# Mutational analysis of an antibody Fv against a DUF1579 protein

The surface covered by the binder, on a DUF1579 domain-containing protein from Micrococcales, comprised strands bearing aromatic and aliphatic side chains and the loops around them, some of them acidic.

Target sequence: MSVVDHLSPMRGQWHGTNRLRLMPTDDYQASTATAAIAVTAVRFVSIAYTWSDGDAPQDGLILVGGDADSASGVWQDSWHTGPTWMTFSGGIGQDDVLRLTGSYPAESGPDWGWHIHIRPQDATITMHNLVPGQEPYQVVELALESVG

Starting Fv: VH: DVQLQESGPSLVKPSQTLSLTCSVTGDSYSSYHWSWIRKFPGNRLEYMGYVSFFFGSEYNPSLKSRISITRDTSKNQYYLDLNSVTTEDTATYYCANKYLEYWGQGTLVTVSA VL: DIVLTQSPATLSVTPGNSVSLSCRASQSVEKRLHWYQQKSHESPRLLIKYASKSASGIPSRFRGRGRGTRFRLSINSVETEDFGMYFCQQDLEFPPTFGGGTKLEIK

Predicted starting complex, target first:
Amino acid sequence: MSVVDHLSPMRGQWHGTNRLRLMPTDDYQASTATAAIAVTAVRFVSIAYTWSDGDAPQDGLILVGGDADSASGVWQDSWHTGPTWMTFSGGIGQDDVLRLTGSYPAESGPDWGWHIHIRPQDATITMHNLVPGQEPYQVVELALESVG
Amino acid sequence: DVQLQESGPSLVKPSQTLSLTCSVTGDSYSSYHWSWIRKFPGNRLEYMGYVSFFFGSEYNPSLKSRISITRDTSKNQYYLDLNSVTTEDTATYYCANKYLEYWGQGTLVTVSA
Amino acid sequence: DIVLTQSPATLSVTPGNSVSLSCRASQSVEKRLHWYQQKSHESPRLLIKYASKSASGIPSRFRGRGRGTRFRLSINSVETEDFGMYFCQQDLEFPPTFGGGTKLEIK
């Protein structure tokens, strides 16, 4: 099964809510979100989304492709990633969740993990921070509703 | 409310490293990215760069080989290091949030032999 | 880098009169143009964000307009507390850049 086929229920235009926190003990900050999810270049799904940080509009792009055992993707977000892409690899579990695994340099010590989970069954995308030696925690929830 | 306060030396000799600290107090979601800006004699403002909470820093290309902006989240402190300074680096240095809404009071740094 | 050119460099006005300050960008910044006031010995104060939105607590006599490459800040019925420097700033393209400023002074 391809990633394109797996994510087919998510294709289209969406409204939703983005929730962001930085530490596990912080409350989430919510903002109105939109997403446009389409097949591009035949074998990829593009997830172009918007959110805001207070009054400041933000946007991002997740581009994913591959197969259930060998998925790959890239992510850029105006708030999170600055001038660079984050790259990911992963697959689709038996629970139908597409899990993408990436990492980023910490200021010192080993790299930290950043994981993206895409759940077509409830149109939800979550992002998780993994500090070595600590439990992973959710940072972002993009919950998509109704087609706009 | 967010309060920002710059601290560090007011006089630095040429070729040395200018090091400043921004101390942040108060609760604000917008405090997750912190910037440094400087104002030269003659009222010219220059954005120097920022540090983000997760993914590191981005610097003005005019400074990229000399500048480092880092953080210590346990102390709510953010740091500017500017290497190999010259008299042209004499300026008032400000820290601010990502959207340049909240600014520190500024600290004048003079680079002189 | 996107260059912001402010004019005039100095604007002399009698309190009660209205003024308009100009900022021109070397390429389109869309609506990502912001205005700041800086009085002597103070930090910059955000007045207008995204070309036309007032920042919190800013008097309604300050109004911004424009998009693309041409922007104006209007001050209706200037008050004595309004004298000082005014800067425009863009953040469409990194690095953010500032204009050279307009000094508003008493006539």

The prefixes H: and L: denote the binder's heavy and light chains, each numbered sequentially, and unprefixed residues belong to the target. Each trial mutated the parent sequence, the best design up to that point. All structures and outcomes were computed, not measured in an assay.

## Trial 1: H:F54Y/L:Y50L

H:F54, in CDR-H2, lay against L22, Y104, W114, N129 and V139, while L:Y50, in CDR-L2, touched P57. The variant's affinity was estimated to be lower than that of the parent sequence. H:Y54 kept its neighbours and hydrogen-bonded to the L22 backbone, and L:L50 reached D55 as well as P57. These contacts did not explain the decline.

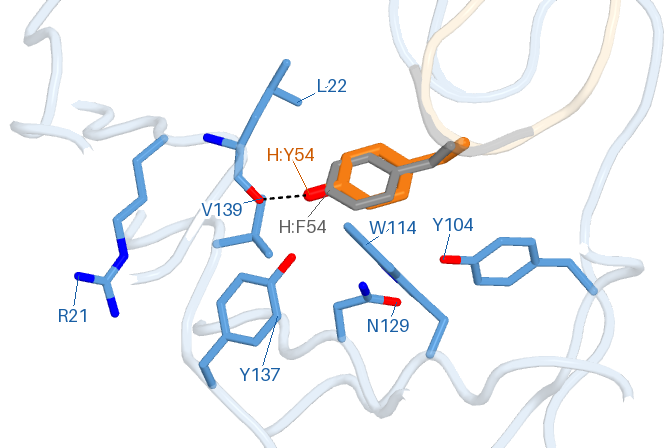
H:F54Y near L22, Y104 and W114, with the old side chain gray, the new one orange and target residues blue. Throughout, dashed lines are the polar contacts of just the one model drawn; the text goes by what most predictions agree on, which may be fewer bonds.

## Trial 2: H:F54M/H:E58L

The same phenylalanine was replaced together with H:E58, which rested on P83. Predicted affinity worsened. H:L58 still met P83, but H:M54 retained only Y104 and W114, suggesting that a flexible chain filled this hydrophobic site less well than a ring.

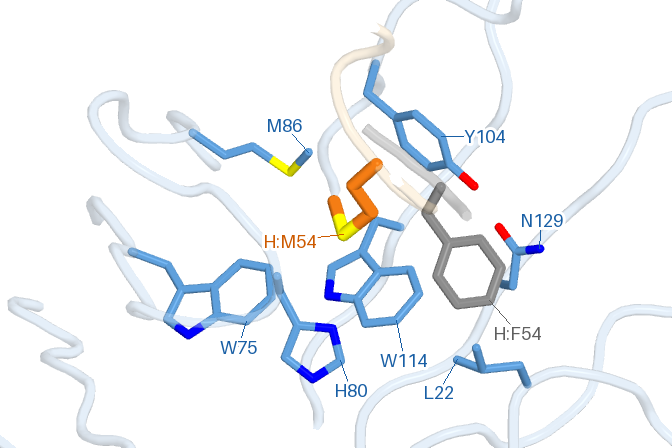
H:F54M beside L22, Y104 and W114.

## Trial 3: H:Y29F/H:Y32L

In CDR-H1, H:Y29 hydrogen-bonded to the L20 backbone and touched Q29, while H:Y32 lay against L22 and W79. The pair likely made the binder neither tighter nor looser. H:F29 had no stable partner, H:L32 only grazed L22, and L:Y50 gained D55. The tyrosine contacts thus seemed dispensable in this background.

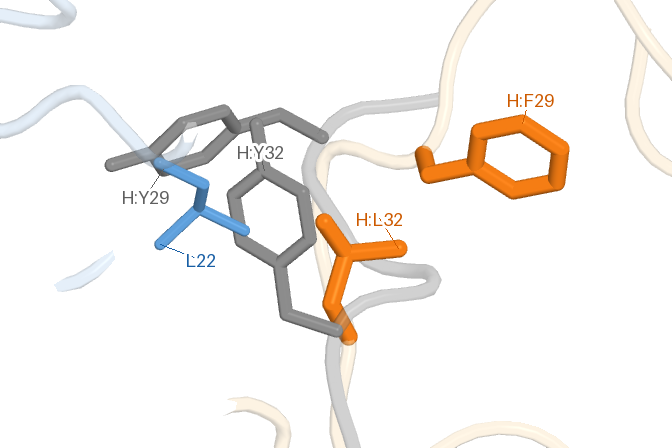
H:Y29F/H:Y32L near L22, with the old binder superposed on the new pose.

## Trial 4: H:Y29R/H:Y99N

H:Y29, the partner of L20 and Q29, was mutated alongside H:Y99 of CDR-H3, which hydrogen-bonded to D53 and Q58 and lay against D53 and A56. Affinity was estimated to exceed that of the parent sequence, and both mutations were carried forward. H:R29 touched D26, H:N99 preserved a hydrogen bond to D53, L:Y50 gained D55, and H:K98 drew away from W79. A cation and a compact amide may have suited these acidic surroundings, although their contributions were not separable.

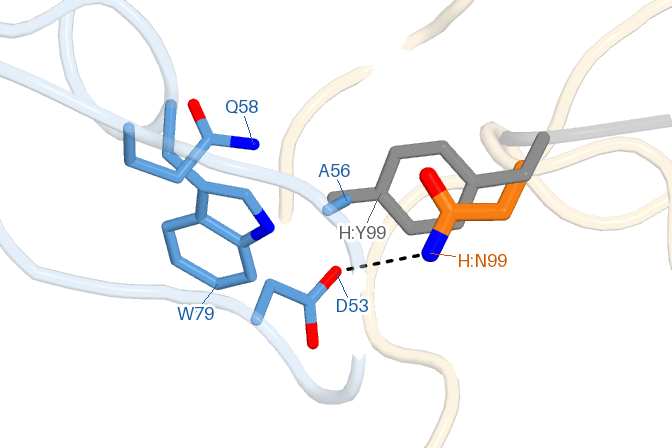
H:Y99N with D53, A56, Q58 and W79.

## Trial 5: H:H33D/H:S52K

H:H33 contacted W79 and hydrogen-bonded to its backbone, whereas H:S52 only brushed H80. Predicted affinity worsened sharply. H:K52 bonded to the T81 backbone, but H:D33 scarcely reached W79, and H:Y32 lost it. Placing charged groups against this aromatic loop may have carried a desolvation cost.

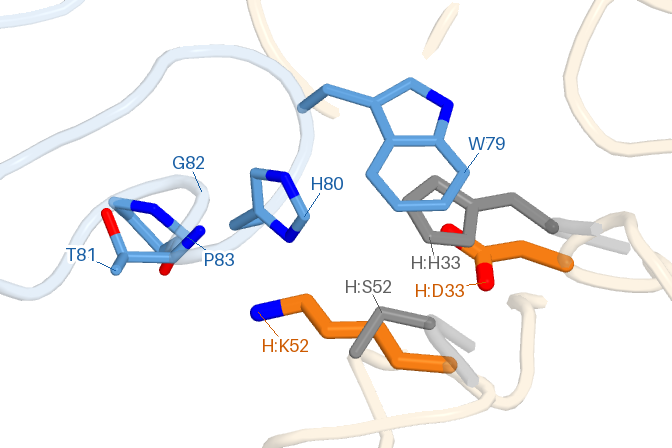
H:S52K/H:H33D beside the target loop from W79 to P83.

## Trial 6: H:H33S/H:K98R

H:H33, still bonded to W79, was replaced along with H:K98, which was in marginal contact with S78 and W79. The binder was likely neither tighter nor looser, and neither mutation was retained. H:S33 had little contact with W79, and a salt bridge from H:R71 to E107 disappeared. However, H:R98 lay against W79 and bonded to the S78 and W79 backbones, perhaps offsetting those losses.

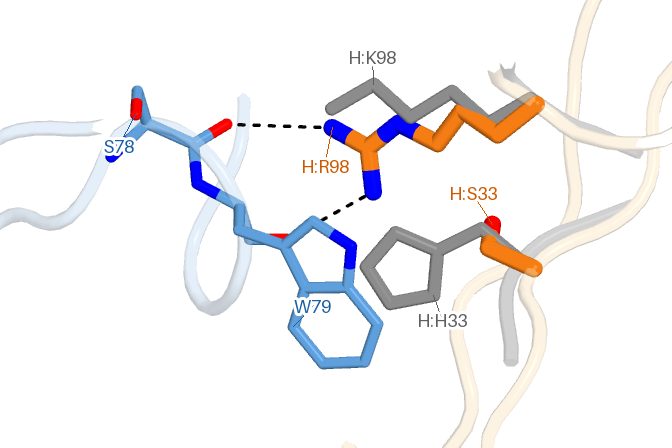
H:K98R/H:H33S with S78 and W79.

## Trial 7: H:Y32L/H:E58S

H:Y32 now touched L20, L22 and W79, and H:E58 rested on P83. Estimated affinity fell far below that of the parent sequence. H:L32 kept only L22, H:F53 lost L22, and L:Y50 lost D55, although H:S58 and L:F94 both met P83. Because H:Y32L had been tolerated in trial 3, either H:E58S or a greater reliance on the tyrosine in this background may have been responsible.

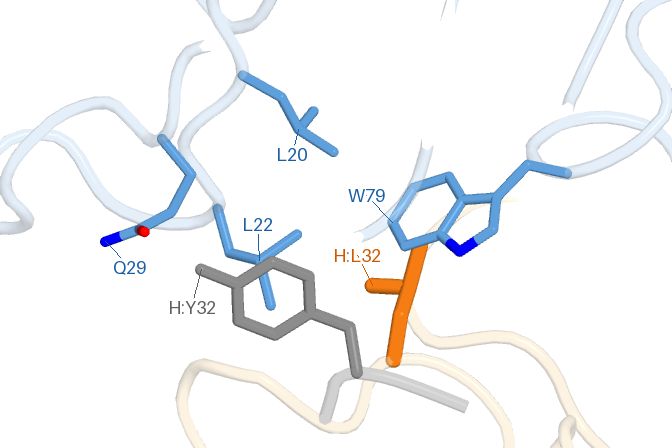
H:Y32L among L20, L22, Q29 and W79.

## Trial 8: H:F54I/L:R32M

H:F54 occupied its site between L22, Y104, W114, N129 and V139, while L:R32, in CDR-L1, grazed P57. Predicted affinity worsened greatly. L:M32 remained peripheral and H:K98 regained W79, but H:I54 reached only Y104 and W114. As with methionine, the site was probably left underfilled.

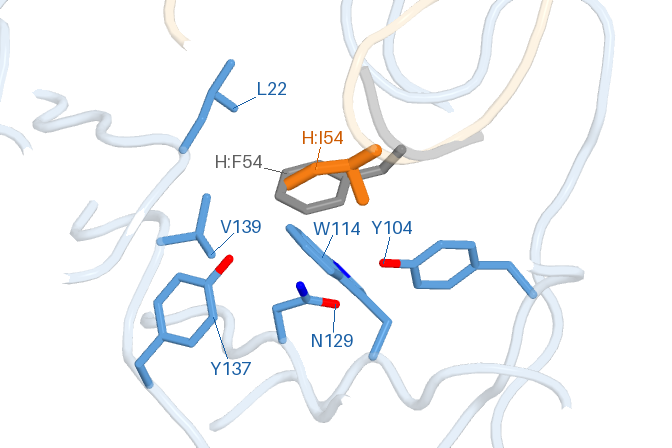
H:F54I with L22, Y104, W114, N129 and V139.

## Trial 9: H:H33S/H:F54P

This trial replaced H:H33, bonded to the W79 backbone, and H:F54, seated against L22, Y104, W114, N129 and V139. The pair likely made the binder tighter, and the variant became the parent sequence.

H:S33 touched W79, and H:P54 lay against H80, Y104 and W114. Its neighbours rearranged: H:S52 bonded to the W79 backbone, while H:F53 left M23, met W79 and bonded through its own backbone to H80. H:F55 lost W75 and H80. Proline restricts backbone rotation and may have shaped CDR-H2 for these hydrogen bonds, compensating for its smaller size. The serine may also have made room, and neither mutation was tested alone.

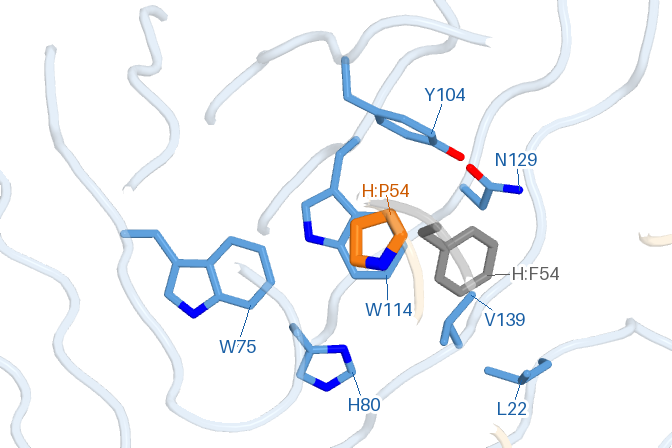
H:F54P beside W75, H80, Y104 and W114.

## Trial 10: H:S57T/L:Y50W

H:S57 skimmed G82 and P83, and L:Y50 lay on D55 and P57. Affinity was estimated to be close to that of the parent sequence, which was kept. H:T57 remained marginal, and L:W50 exchanged P57 for A56 while retaining D55. This edge apparently accommodated either ring.

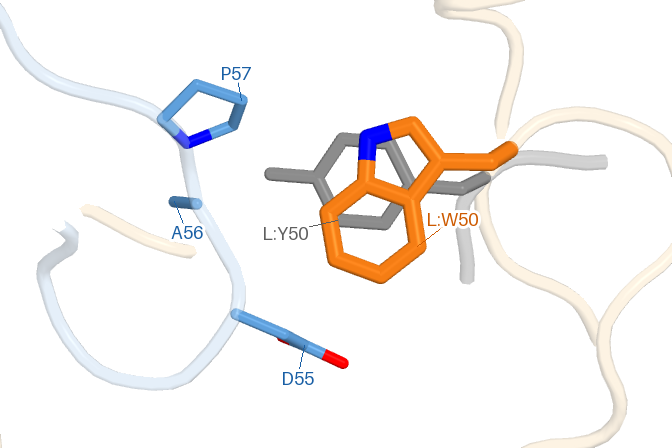
L:Y50W with D55, A56 and P57.

## Trial 11: H:P54M/H:F55V

H:P54 contacted H80, Y104 and W114, and H:F55 covered T81, M86 and Y104. Predicted affinity worsened markedly. H:M54 added W75 and M86, but H:V55 kept only T81. The hydrogen bonds from H:S52 to W79 and from H:F53 to H80 vanished, as did the contact of H:S33 with W79. Broader packing at H:54, even with small light-chain gains, apparently could not replace those bonds and the phenyl ring.

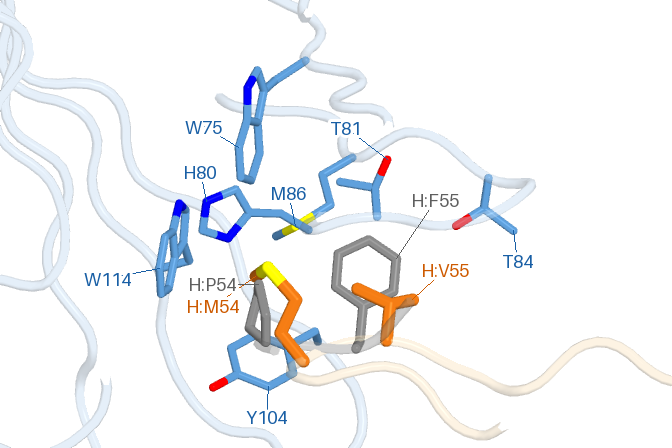
H:P54M/H:F55V among H80, T81, M86, Y104 and W114.

## Trial 12: H:R29L/H:F55V

H:R29 by now touched Q29, while H:F55 lay across T81, M86 and Y104. The mutations likely made the binder much looser. The complex could not be modelled reliably, so new contacts were unknown. Valine's short reach at H:55 was a plausible cause, given trial 11, but was not isolated.

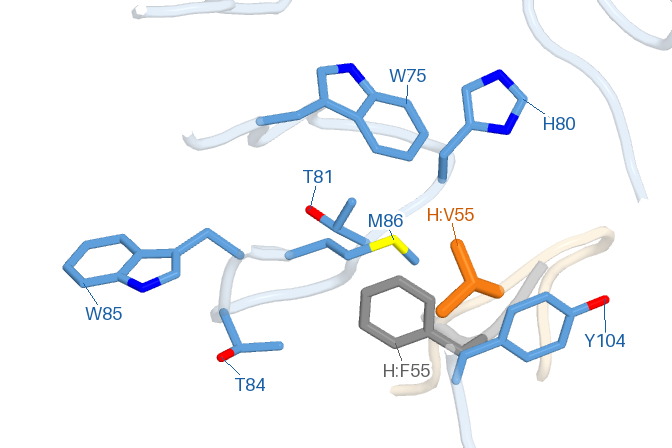
H:F55V near T81, M86 and Y104, with the variant superposed on the earlier design's pose.

## Trial 13: H:P54L/H:S57I

H:P54, against H80, Y104 and W114, was mutated with H:S57, at the fringe of G82 and P83. The variant's estimated affinity was far lower than that of the parent sequence. H:L54 kept the proline's partners, and H:I57 grazed P83. Yet H:S33, H:S52 and H:F53 lost the same interactions as in trial 11, suggesting that proline mattered through loop conformation more than through packing.

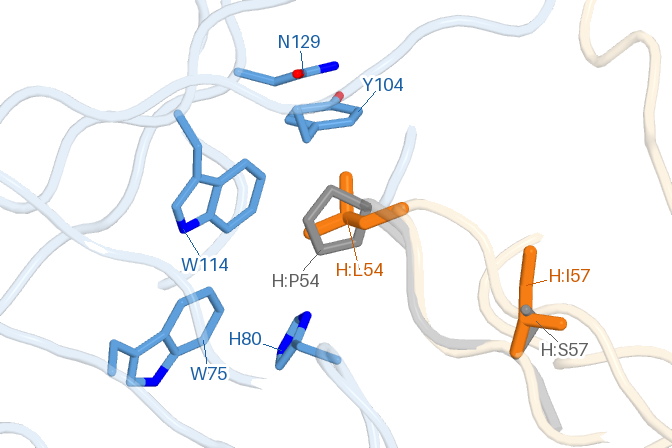
H:P54L/H:S57I in the region of H80, Y104 and W114.

## Trial 14: H:R29L/H:G56L

H:R29 touched Q29, and H:G56 shared a backbone-to-backbone hydrogen bond with H80. Predicted affinity worsened substantially. H:L29 only brushed Q29, and H:L56 made no lasting contact. Glycine permits backbone angles unfavourable for leucine, which may explain the lost bond, though removing the arginine could also have contributed.

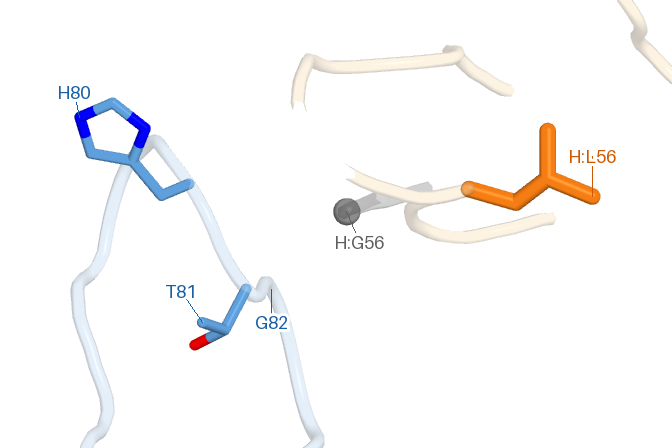
H:G56L beside H80, T81 and G82.

## Trial 15: H:F55E/H:N99Q

H:F55 covered T81, M86 and Y104, while H:N99 hydrogen-bonded to both the side chain and the backbone of D53. The pair likely produced a far looser binder. No dependable model of the complex emerged. A carboxylate would suit the largely nonpolar patch poorly, and the longer amide might have misaligned with D53.

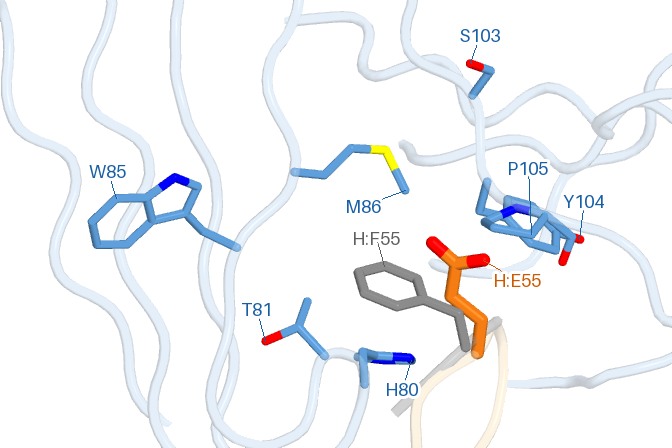
H:F55E near T81, M86 and Y104, with the variant superposed on the earlier design's pose.

## Trial 16: H:S57T/H:K98R

H:S57 lay just within reach of G82 and P83, as did H:K98 of S78 and W79. Affinity was estimated to be higher than that of the parent sequence, and both mutations were carried forward. H:T57 stayed peripheral, whereas H:R98 hydrogen-bonded to the S78 backbone. Guanidinium is a good donor to backbone carbonyls, making this bond a plausible cause, although each mutation had earlier appeared only in a neutral pair.

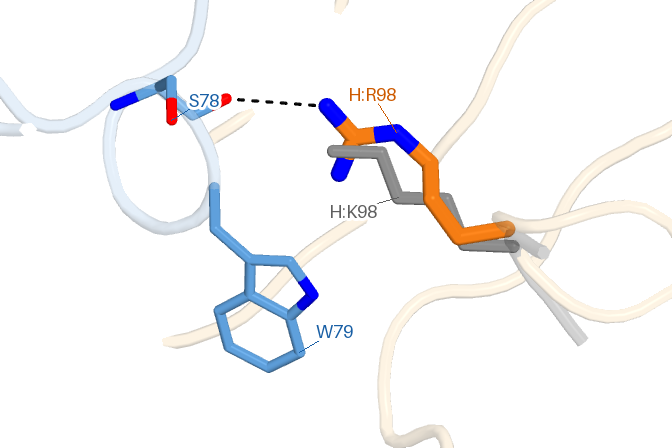
H:K98R with S78 and W79.

## Trial 17: H:P54V/H:E58T

H:P54 now touched W75, H80, Y104 and W114, and H:E58 still rested on P83. Predicted affinity worsened steeply. The binding pose was too uncertain to assign contacts. Valine approximates proline's size without its backbone constraint, which fitted the conformational explanation, but H:E58T may have shared in the loss.

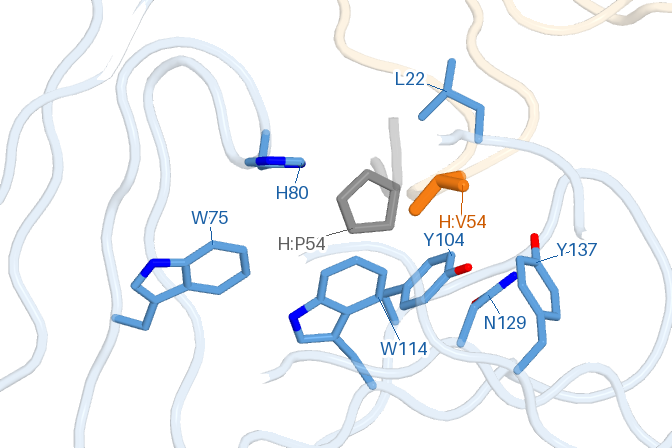
H:P54V among W75, H80, Y104 and W114.

## The resulting design and the target's preferences

The best design came from trial 16 and carried H:Y29R/H:H33S/H:F54P/H:S57T/H:K98R/H:Y99N. Its interface was modelled with confidence, and its predicted affinity was far above that of the starting Fv.

Final Fv: VH: DVQLQESGPSLVKPSQTLSLTCSVTGDSRSSYSWSWIRKFPGNRLEYMGYVSFPFGTEYNPSLKSRISITRDTSKNQYYLDLNSVTTEDTATYYCANRNLEYWGQGTLVTVSA VL: DIVLTQSPATLSVTPGNSVSLSCRASQSVEKRLHWYQQKSHESPRLLIKYASKSASGIPSRFRGRGRGTRFRLSINSVETEDFGMYFCQQDLEFPPTFGGGTKLEIK

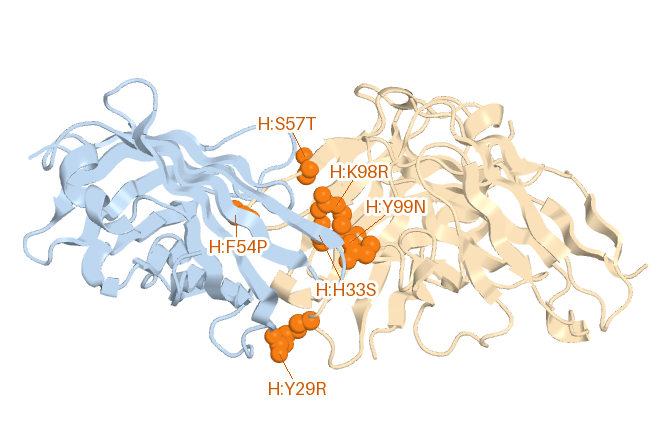
The whole final complex, with the target pale blue, the binder pale orange and side chains differing from the start as orange spheres.

The predictions favoured a CDR-H2 that combined hydrophobic packing with hydrogen bonds to the target's W79–H80 segment. Proline at H:54 sat against W75, H80, Y104 and W114, flanked by aromatic rings. H:F55 covered T81, M86 and Y104, while H:F53 met W79 and W114 and took over L22, N129 and V139 from the original H:F54. Small residues accompanied this arrangement, with H:S33 against W79, H:S52 bonded to its backbone and H:G56 bonded to H80.

Around this core, the models favoured hydrogen-bond donors: arginine at H:98 for the S78 backbone, asparagine at H:99 for D53, and tyrosine at H:32, which bonded to D26 while covering L22 and W79. L:K49 and L:K53 formed salt bridges with D55, beside a ring at L:50 that could be tyrosine or tryptophan. H:R29 had no steady final contact, leaving its role uncertain.

Subject to the caveat that mutations were always paired, the predictions argued against exchanging H:P54 for other aliphatic residues, shrinking or charging H:F55, enlarging H:G56, introducing charges at H:33 and H:52 together, and replacing H:E58 beside P83. Above all, they favoured preserving the hydrogen bonds to W79 and H80 over adding side-chain contacts.